# Reading a Binder Interface on the AbiEii Toxin

The target is the nucleotidyl transferase AbiEii toxin, the toxin half of a type IV toxin-antitoxin system, from a betaproteobacterium. The site is a chemical patchwork. Glycine-rich loops expose bare backbone, greasy and aromatic residues such as Leu107 and Tyr141 lie close by, and charges of both signs (Lys83, Arg86, Glu105, Arg134) are scattered between them. A binder has to cover the greasy parts, satisfy the backbone and match the charges, all at once.

Structures and outcomes here are computed, not measured: each effect comes from comparing how a structure prediction model scores the interfaces.

Target sequence: MTVTLYKAQDELLDTIFPSLEKLGIPDAILAGGTALARYYLKHRVSYDLDFFVGYAFNPEKLAVELGKIGVRLEGVDAQSDGKWARQLHANAMVGEQMIKVSFIEDLYADIWPRKQFGLVVTEEIGGLYHRKLRTISGTGYGKEVQGARQTARDLFDVYVLNGQIESVEKFLAHANAHGANFPIDALCANTFSMPWIDLINEFENLVFLPPFENLSLIGDVKPALVEQALALQEIGN

The binder is a 72-residue minibinder, and the model finds no dependable way to dock its starting version.

Starting design: MTLYINAEDFTFDEIKKLVKYFRKLGFSAPYPKDFDGEIYFVFSNKDADGEFADLDSLDEQNEYAKKVVKSL

Here is the predicted structure of the unmutated complex.
């Protein structure tokens, strides 16, 4: 199952990345959970392909051009109102696999250097770390709720980043010194108010890779992230 | 210096231009902040001086940002 999923993702990535200029998105990068999980952390199975695009693009045209290069889309949801970030959301069909894809106009392009894995262009891990923390803290990319996203997979991703790459506190000190201007107060507030109990079922449904098979959201993830939020609060004053 | 730029006064294309412009001046990447149901993009630069000295209100900051966008 995982091999079949990742082969389908690779088919999409190997079709899309050589064609970025033809698609009108020449500076697109792969980010989000799949970039983190497949190229850096290898901590869980990740399903979606999330692209960030620095150029203004036409989501309806992008959907058509993807079809022309052989990417079969279903459930196309395009936001092309220039008032908000332009977005394309769809399901890409590869054989029997249905892979959610998104292309979102980016406010944070080029803060971290790009990194390439074969044909795939992503960011250095600091960029992906930064974006994951903004997801938990809240962002204003579109007409949707500008509050924080509350998902078990985001909390797990930050837990692993915190333990394996750099603690949240140390990472944010470095990021802010380089001009990231991260809203530390929002991150702390959202960590404290996170609906941890309500997220247990979602957390347990994640497909963990070694050594995380026996990880507990309440017993392991929450204490680690609350500790970081408390440390950040003390630095903020 | 902290600049609060009201998202309602600009298109997303204009916000991207402001992000690029202010980053060249040493400002940070912006973050969104909700002020009583209105979304502001917040830019900061602790070392900013000069042309920013007289921007004491949200209205003045927004008018400055509009002038910048028109000049780009």
């Amino acid at each position: 199952m995982t091999v079949t999923l990742y082969k389908a993702q690779d088919e999409l990535l190997d079709t899309i990345f050589p064609s970025l200029e033809k698609l009108g998105i020449p500076d697109a990068i792969l980010a989000g959970g799949t970039a983190l999980a497949r190229y850096y952390l290898k901590h869980r199975v990740s399903y979606d392909l999330d692209f960030f695009v620095g150029y203004a693009f036409n989501p309806e045209k992008l959907a058509v051009e993807l079809g022309k290069i052989g990417v079969r889309l279903e459930g196309v949801d395009a936001q092309s109102d220039g008032k908000w970030a332009r977005q394309l959301h769809a399901n890409a069909m590869v054989g029997e696999q249905m892979i959610k894809v998104s292309f979102i106009e980016d406010l944070y392009a080029d803060i971290w250097p790009r990194k390439q894995f074969g044909l795939v262009v992503t960011e250095e891990i600091g960029g992906l770390y930064h974006r994951k923390l903004r997801t938990i803290s809240g962002t204003g990319y579109g007409k949707e709720v500008q509050g924080a996203r509350q998902t078990a997979r985001d909390l797990f991703d930050v837990y692993v980043l915190n333990g394996q790459i750099e603690s949240v506190e140390k990472f944010l000190a470095h990021a802010n010194a380089h001009g990231a201007n991260f809203p530390i107060d929002a991150l702390c507030a959202n960590t404290f108010s996170m609906p941890w109990i309500d997220l247990i079922n979602e957390f347990e449904n994640l497909v963990f890779l070694p050594p995380f098979e026996n990880l507990s959201l309440i017993g392991d993830v929450k204490p680690a992230l609350v500790e970081q939020a408390l440390a950040l609060q003390e630095i903020g004053n | 210096m902290t600049l609060y730029i009201n998202a309602e006064d600009f298109t997303f294309d204009e916000i991207k231009k402001l992000v690029k412009y202010f980053r060249k001046l040493g400002f940070s990447a912006p973050y969104p902040k909700d002020f009583d149901g209105e979304i502001y993009f917040v830019f900061s630069n602790k070392d900013a001086d000069g042309e920013f000295a007289d921007l004491d209100s949200l209205d003045e900051q927004n008018e400055y940002a509009k002038k910048v966008v028109k000049s780009l």

## Glu8 to Arg, Asp13 to Arg, Ile15 to Leu

Glu8 to Arg, Asp13 to Arg and Ile15 to Leu are together likely, relative to the working design, to be detrimental to binding the target. Position 8 is in a loop, and 13 and 15 are on the first helix. Neither version docks reliably in the model, so there are no contacts to explain the drop. The starting design remains the working design.

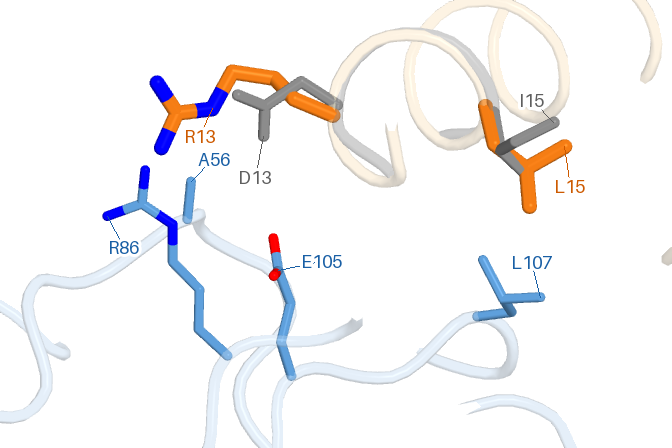
Asp13 to Arg and Ile15 to Leu, with the old side chains in gray, the new ones in orange and the target's Ala56, Arg86, Glu105 and Leu107 in blue. Here and below, any dashes link polar atoms that lie close in one sampled model; the discussion ignores those that don't recur across predictions.

## Phe10 to Leu, Tyr31 to Asn, Phe41 to Tyr

Following Phe10 to Leu, Tyr31 to Asn and Phe41 to Tyr, the target is predicted to be bound about as well as by the working design. The edits fall in a loop, the second strand and the third strand. Again neither version has a trustworthy pose, so this near-tie says little about any one side chain. The working design stays as it was.

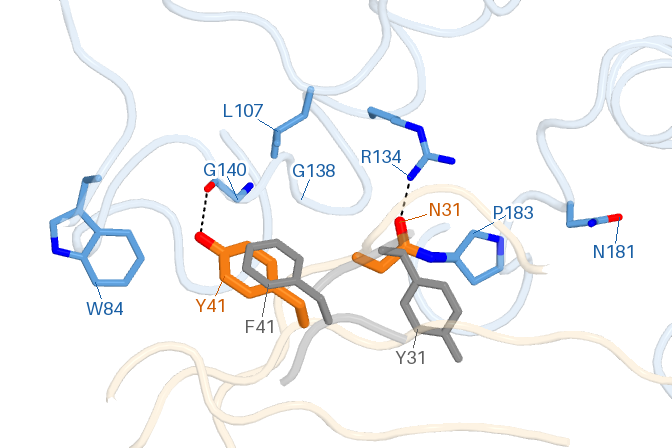
Tyr31 to Asn and Phe41 to Tyr, near the target's Trp84, Leu107, Arg134, Gly138, Gly140, Asn181 and Pro183.

## Ser28 to Leu, Ser44 to Tyr

With Ser28 to Leu and Ser44 to Tyr in place, the binder is predicted to outperform the working design by a wide margin. A dependable pose now appears. In it, Leu28, in a loop, lies against the target's Asn176, Gly179, Ala180 and Asn181, while Tyr44, on the third strand, only grazes Asn181. A plausible reason is that leucine offers a greasy surface that serine lacks, though the two edits were not separated. This mutant becomes the working design.

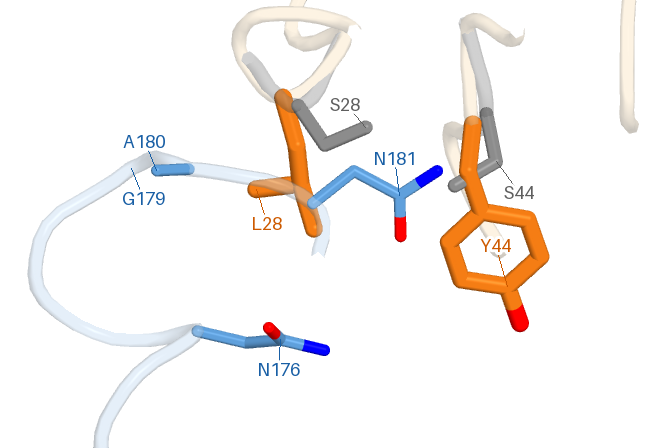
Ser28 to Leu and Ser44 to Tyr, near the target's Asn176, Gly179, Ala180 and Asn181.

## Asp13 to Ser, Lys16 to Val, Ile39 to Lys

Binding of the binder after Asp13 to Ser, Lys16 to Val and Ile39 to Lys is predicted to be far better than that of the working design. On the first helix, Asp13 paired with the target's Arg86 but sat close to the like-charged Glu105; Ser13 hydrogen-bonds to both. Lys16 gives up a salt bridge with Glu105, a hydrogen bond to the backbone of Gly54 and packing on Leu107, and Val16 keeps only packing against Glu105. On the third strand, Ile39 had no lasting contact, whereas Lys39 hydrogen-bonds to the backbone of Gly140 and Gly142. Elsewhere, the binder's Glu8 gains a salt bridge with Lys83. Relief of the repulsion at Glu105 may contribute, but the credit is shared. This mutant is the new working design.

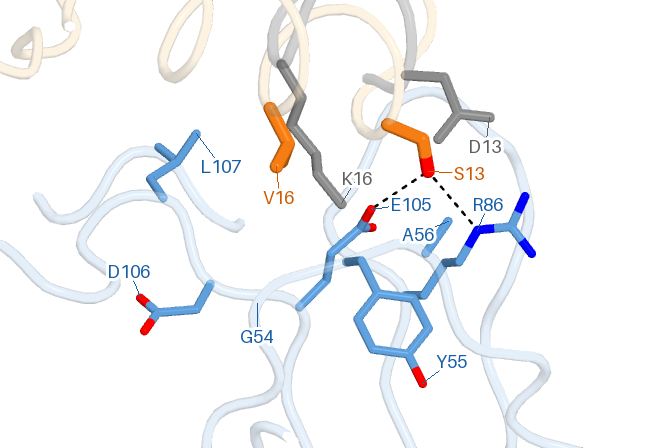
Asp13 to Ser and Lys16 to Val, near the target's Gly54, Tyr55, Ala56, Arg86, Glu105, Asp106 and Leu107.

## Ile15 to Gln, Asp49 to Lys, Asp59 to Glu

If I had to sum up Ile15 to Gln, Asp49 to Lys and Asp59 to Glu in a word, it'd be worse, and by a large predicted margin. Residue 15, on the first helix, merely brushes the target's Leu107 before and after. Residues 49 (loop) and 59 (second helix) have no steady contact either way. Away from the edits, Glu8 loses its salt bridge with Lys83 and Phe12 its packing on Tyr141. The direct contacts don't account for so large a fall. The working design is kept.

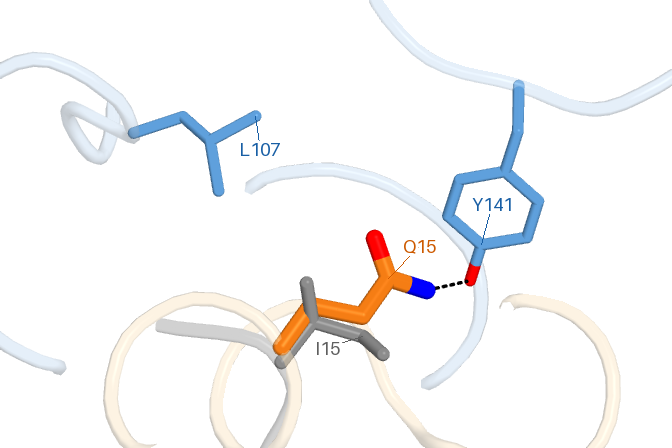
Ile15 to Gln, near the target's Leu107 and Tyr141.

## Tyr40 to His, Asn45 to Lys, Leu58 to Met

Tyr40 to His, Asn45 to Lys and Leu58 to Met appear to improve predicted binding to the target. Residues 40 and 45 are on the third strand and 58 is on the second helix, and none steadily touches the target in either version. The only listed changes are small losses: Thr11 leaves Gly82, and Tyr31 leaves Phe182. The contacts don't explain the gain. This mutant is carried forward as the working design.

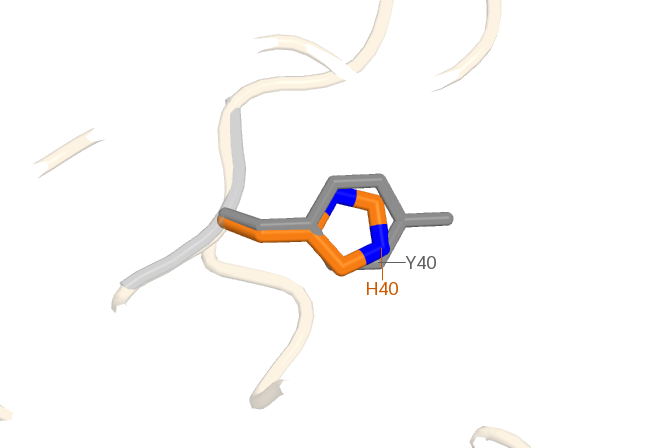
Tyr40 to His, with no target residue close enough to be drawn.

## Ser13 to Asp, Leu28 to Ser

Ser13 to Asp and Leu28 to Ser are together likely, relative to the working design, to be strongly detrimental to binding the target. Ser13 had hydrogen bonds to the target's Arg86 and Glu105, and Leu28 covered Asn176 and Gly179 to Asn181. With both edits the dependable pose is gone. This fits a like charge returning beside Glu105 while a greasy contact is removed, but the pair can't be split. The working design stands.

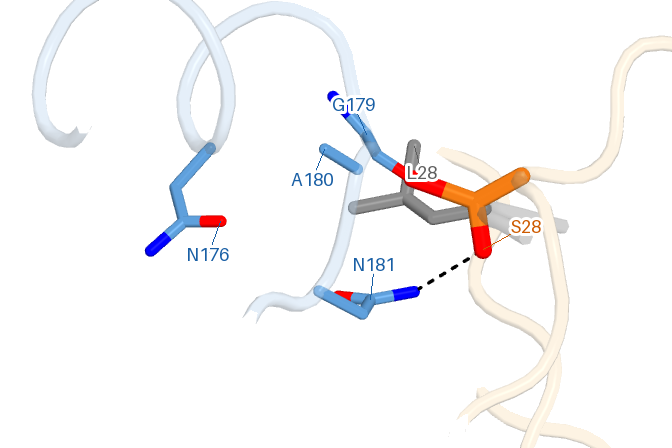
Leu28 to Ser, near the target's Asn176, Gly179, Ala180 and Asn181.

## Lys20 to Tyr, Tyr31 to Thr, Pro32 to Asn

Following Lys20 to Tyr, Tyr31 to Thr and Pro32 to Asn, the target is predicted to be bound far worse than by the working design. On the first helix, Tyr20 keeps the hydrogen bond to the backbone of Gly54 and adds one to that of Asp106. On the second strand, Thr31 holds Asn181 but loses Pro183, and Asn32 gives up Gly140 for a glancing touch on Gly142. Glu8 also loses its salt bridge with Lys83. The smaller Thr31 probably covers less surface than tyrosine did. The working design is unchanged.

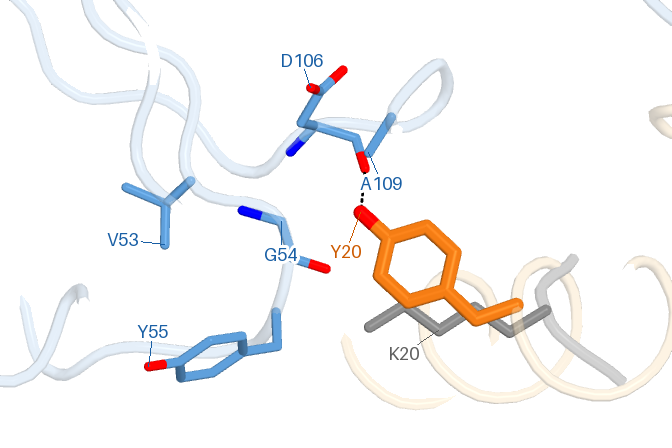
Lys20 to Tyr, near the target's Val53, Gly54, Tyr55, Asp106 and Ala109.

## Phe12 to His, Lys33 to Arg

With Phe12 to His and Lys33 to Arg in place, the binder is predicted to underperform the working design. Phe12, on the first helix, packs against the target's Trp84, Ala85, Glu105, Leu107 and Tyr141; His12 keeps only the first two, along with the backbone pairing to Gly82. On the second strand, Lys33 hardly met Val145, while Arg33 gains a salt bridge with Asp185 and a hydrogen bond to the backbone of Gly140. Histidine's smaller, more polar ring likely covers this greasy patch less well, and the new arginine contacts don't make up the difference. The working design is retained.

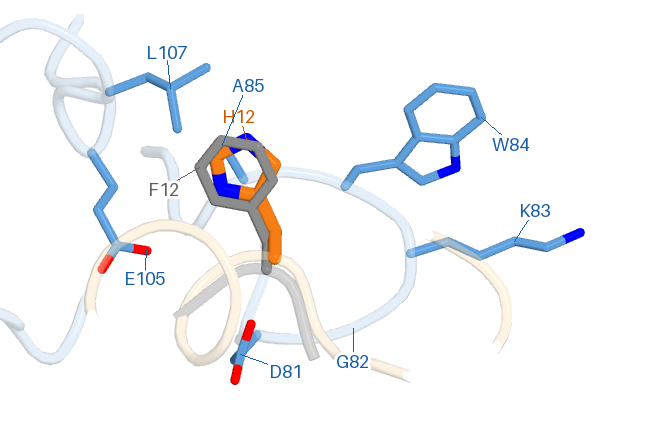
Phe12 to His, near the target's Asp81, Gly82, Lys83, Trp84, Ala85, Glu105 and Leu107.

## Glu8 to Thr, Lys33 to Ala

Binding of the binder after Glu8 to Thr and Lys33 to Ala is predicted to be worse than that of the working design. Glu8, in a loop, has a salt bridge and a backbone hydrogen bond to the target's Lys83; Thr8 has no steady contact. Lys33 loses only its faint touch on Val145. Threonine has no charge to offer Lys83, which probably matters here. The working design goes on unaltered.

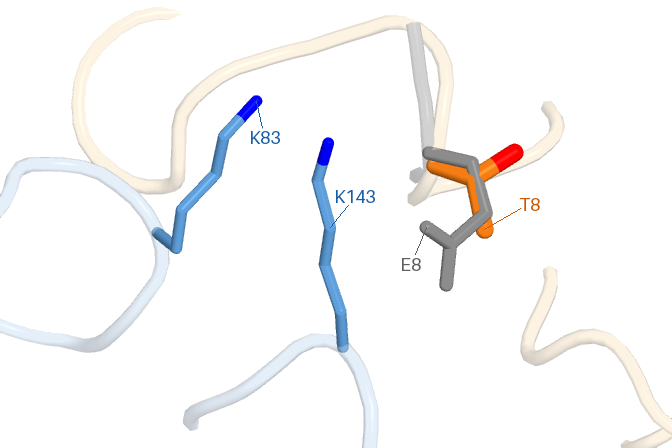
Glu8 to Thr, near the target's Lys83 and Lys143.

## Val16 to Ile, Lys20 to Glu, Leu28 to Gly

If I had to sum up Val16 to Ile, Lys20 to Glu and Leu28 to Gly in a word, it'd be worse, by a large predicted margin. Val16 packed on the target's Glu105, Lys20 hydrogen-bonded to the backbone of Gly54, and Leu28 covered Asn176 and Gly179 to Asn181. None of this survives in a dependable pose. Glycine has no side chain to replace leucine's cover, a likely part of the loss. The working design holds.

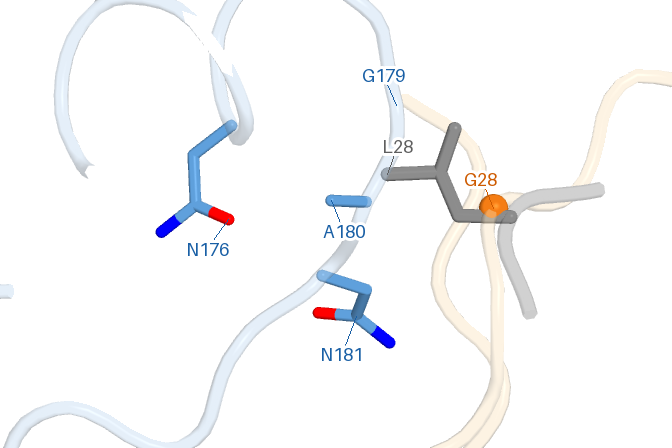
Leu28 to Gly, near the target's Asn176, Gly179, Ala180 and Asn181.

## Pro32 to Val, Tyr44 to Asp

Pro32 to Val and Tyr44 to Asp appear to impair predicted binding to the target severely. Yet Val32 still packs on Gly140, and Asp44 gains a hydrogen bond to Asn181, which Tyr44 only grazed. The losses lie elsewhere: Lys39 drops its bond to the backbone of Gly142, and Phe41 leaves Gly140. Contacts at the edited positions don't explain the result. The working design remains.

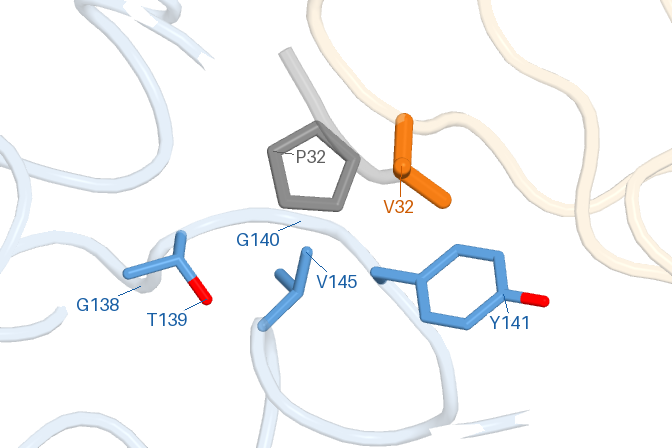
Pro32 to Val, near the target's Gly138, Thr139, Gly140, Tyr141 and Val145.

## Arg23 to Glu, Tyr31 to Met, Pro32 to His

Arg23 to Glu, Tyr31 to Met and Pro32 to His are together likely, relative to the working design, to be strongly detrimental to binding the target. On the first helix, Arg23 hydrogen-bonded to the backbone of Ala109 and Asp110 and packed on Ile111. Tyr31 met Asn181 and Pro183, and Pro32 met Gly140. The mutant has no dependable pose. Putting a negative charge near the target's Asp110 may be one cause. The working design is kept.

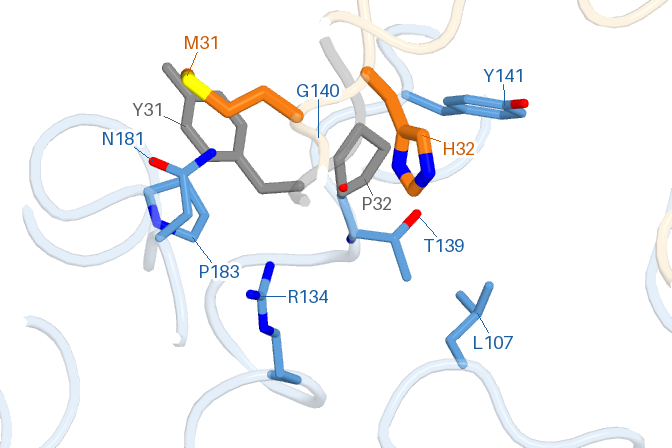
Tyr31 to Met and Pro32 to His, near the target's Leu107, Arg134, Thr139, Gly140, Tyr141, Asn181 and Pro183.

## Thr11 to Tyr, Arg23 to Lys, Ala29 to His

Following Thr11 to Tyr, Arg23 to Lys and Ala29 to His, the target is predicted to be bound far worse than by the working design. Tyr11 packs on Gly82, and His29 touches more residues than Ala29 did, including Leu107 and Tyr108. But Lys23 keeps only the backbone of Asp110, losing Ala109 and Ile111, and Ser13 loses both its hydrogen bonds. Lysine has fewer hydrogen-bonding groups than arginine, which may explain the loss at 23. The working design stays in place.

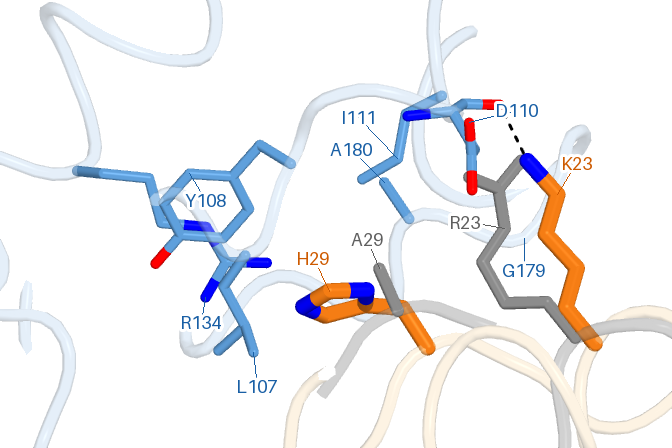
Arg23 to Lys and Ala29 to His, near the target's Leu107, Tyr108, Asp110, Ile111, Arg134, Gly179 and Ala180.

## Ala7 to Thr, Ser13 to His, Val16 to Tyr

With Ala7 to Thr, Ser13 to His and Val16 to Tyr in place, the binder is predicted to underperform the working design by a wide margin. Ala7 barely reached the target's Lys83, Ser13 bonded to Arg86 and Glu105, and Val16 packed on Glu105. The dependable pose disappears. Histidine and tyrosine are much bulkier than serine and valine, so crowding is a reasonable guess. The working design is not replaced.

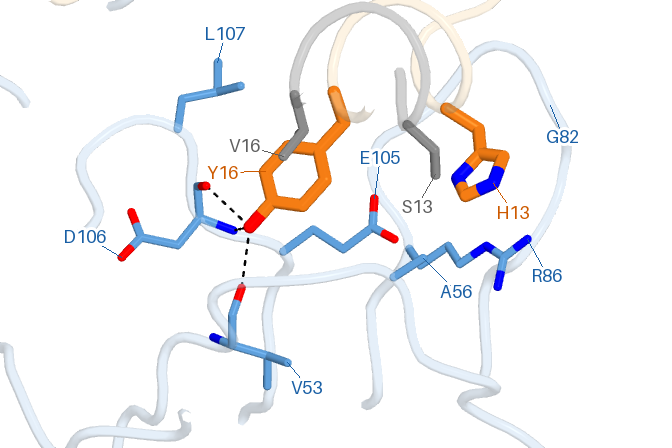
Ser13 to His and Val16 to Tyr, near the target's Val53, Ala56, Gly82, Arg86, Glu105, Asp106 and Leu107.

## The best design

The overall best is the mutant that added Tyr40 to His, Asn45 to Lys and Leu58 to Met to the earlier gains at 13, 16, 28, 39 and 44. It is predicted to bind far better than the start.

Best design: MTLYINAEDFTFSEIVKLVKYFRKLGFLAPYPKDFDGEKHFVFYKKDADGEFADLDSMDEQNEYAKKVVKSL

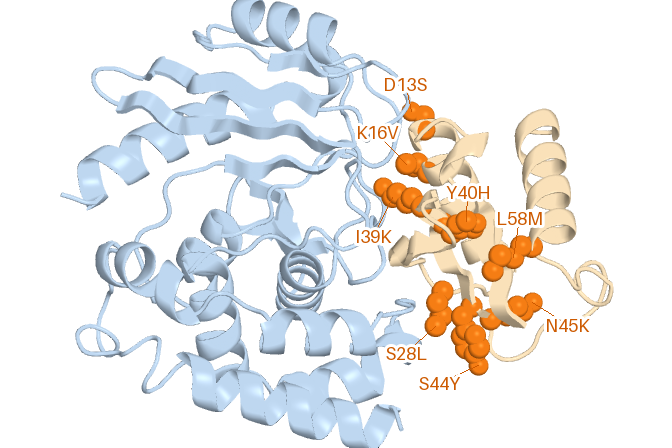
The whole complex, with the target in pale blue, the binder in pale orange and the side chains that differ from the start as orange spheres.

## What this target wants from a binder

Every mutant combined edits, so these lessons are what the predictions favor, not proof about single residues.

On the first helix, they favor a broad aromatic at 12, over Trp84, Leu107 and Tyr141, and a small, neutral, polar residue at 13, between Arg86 and Glu105. Arginine, aspartate and histidine at 13 all appear in losing sets. Valine at 16 suits the spot beside Glu105, with isoleucine and tyrosine both in sets that fail. Arginine at 23 reaches the backbone around Ala109 and Asp110; lysine and glutamate there accompany large losses. Just before the helix, a negative charge at 8 answers Lys83.

In the loop, a greasy residue at 28 has the most consistent support: leucine arrives with a dependable pose, and both sets that remove it lose that pose. On the strands, Tyr31 and Pro32 cover Asn181, Pro183 and Gly140, and replacing them always comes with a loss once a dependable pose exists. Lys39 serves the exposed glycine backbone.

Avoid negative charge near Glu105 or Asp110, and avoid trimming greasy cover. Above all, don't simply count contacts: several mutants gain new ones and are still predicted to bind worse.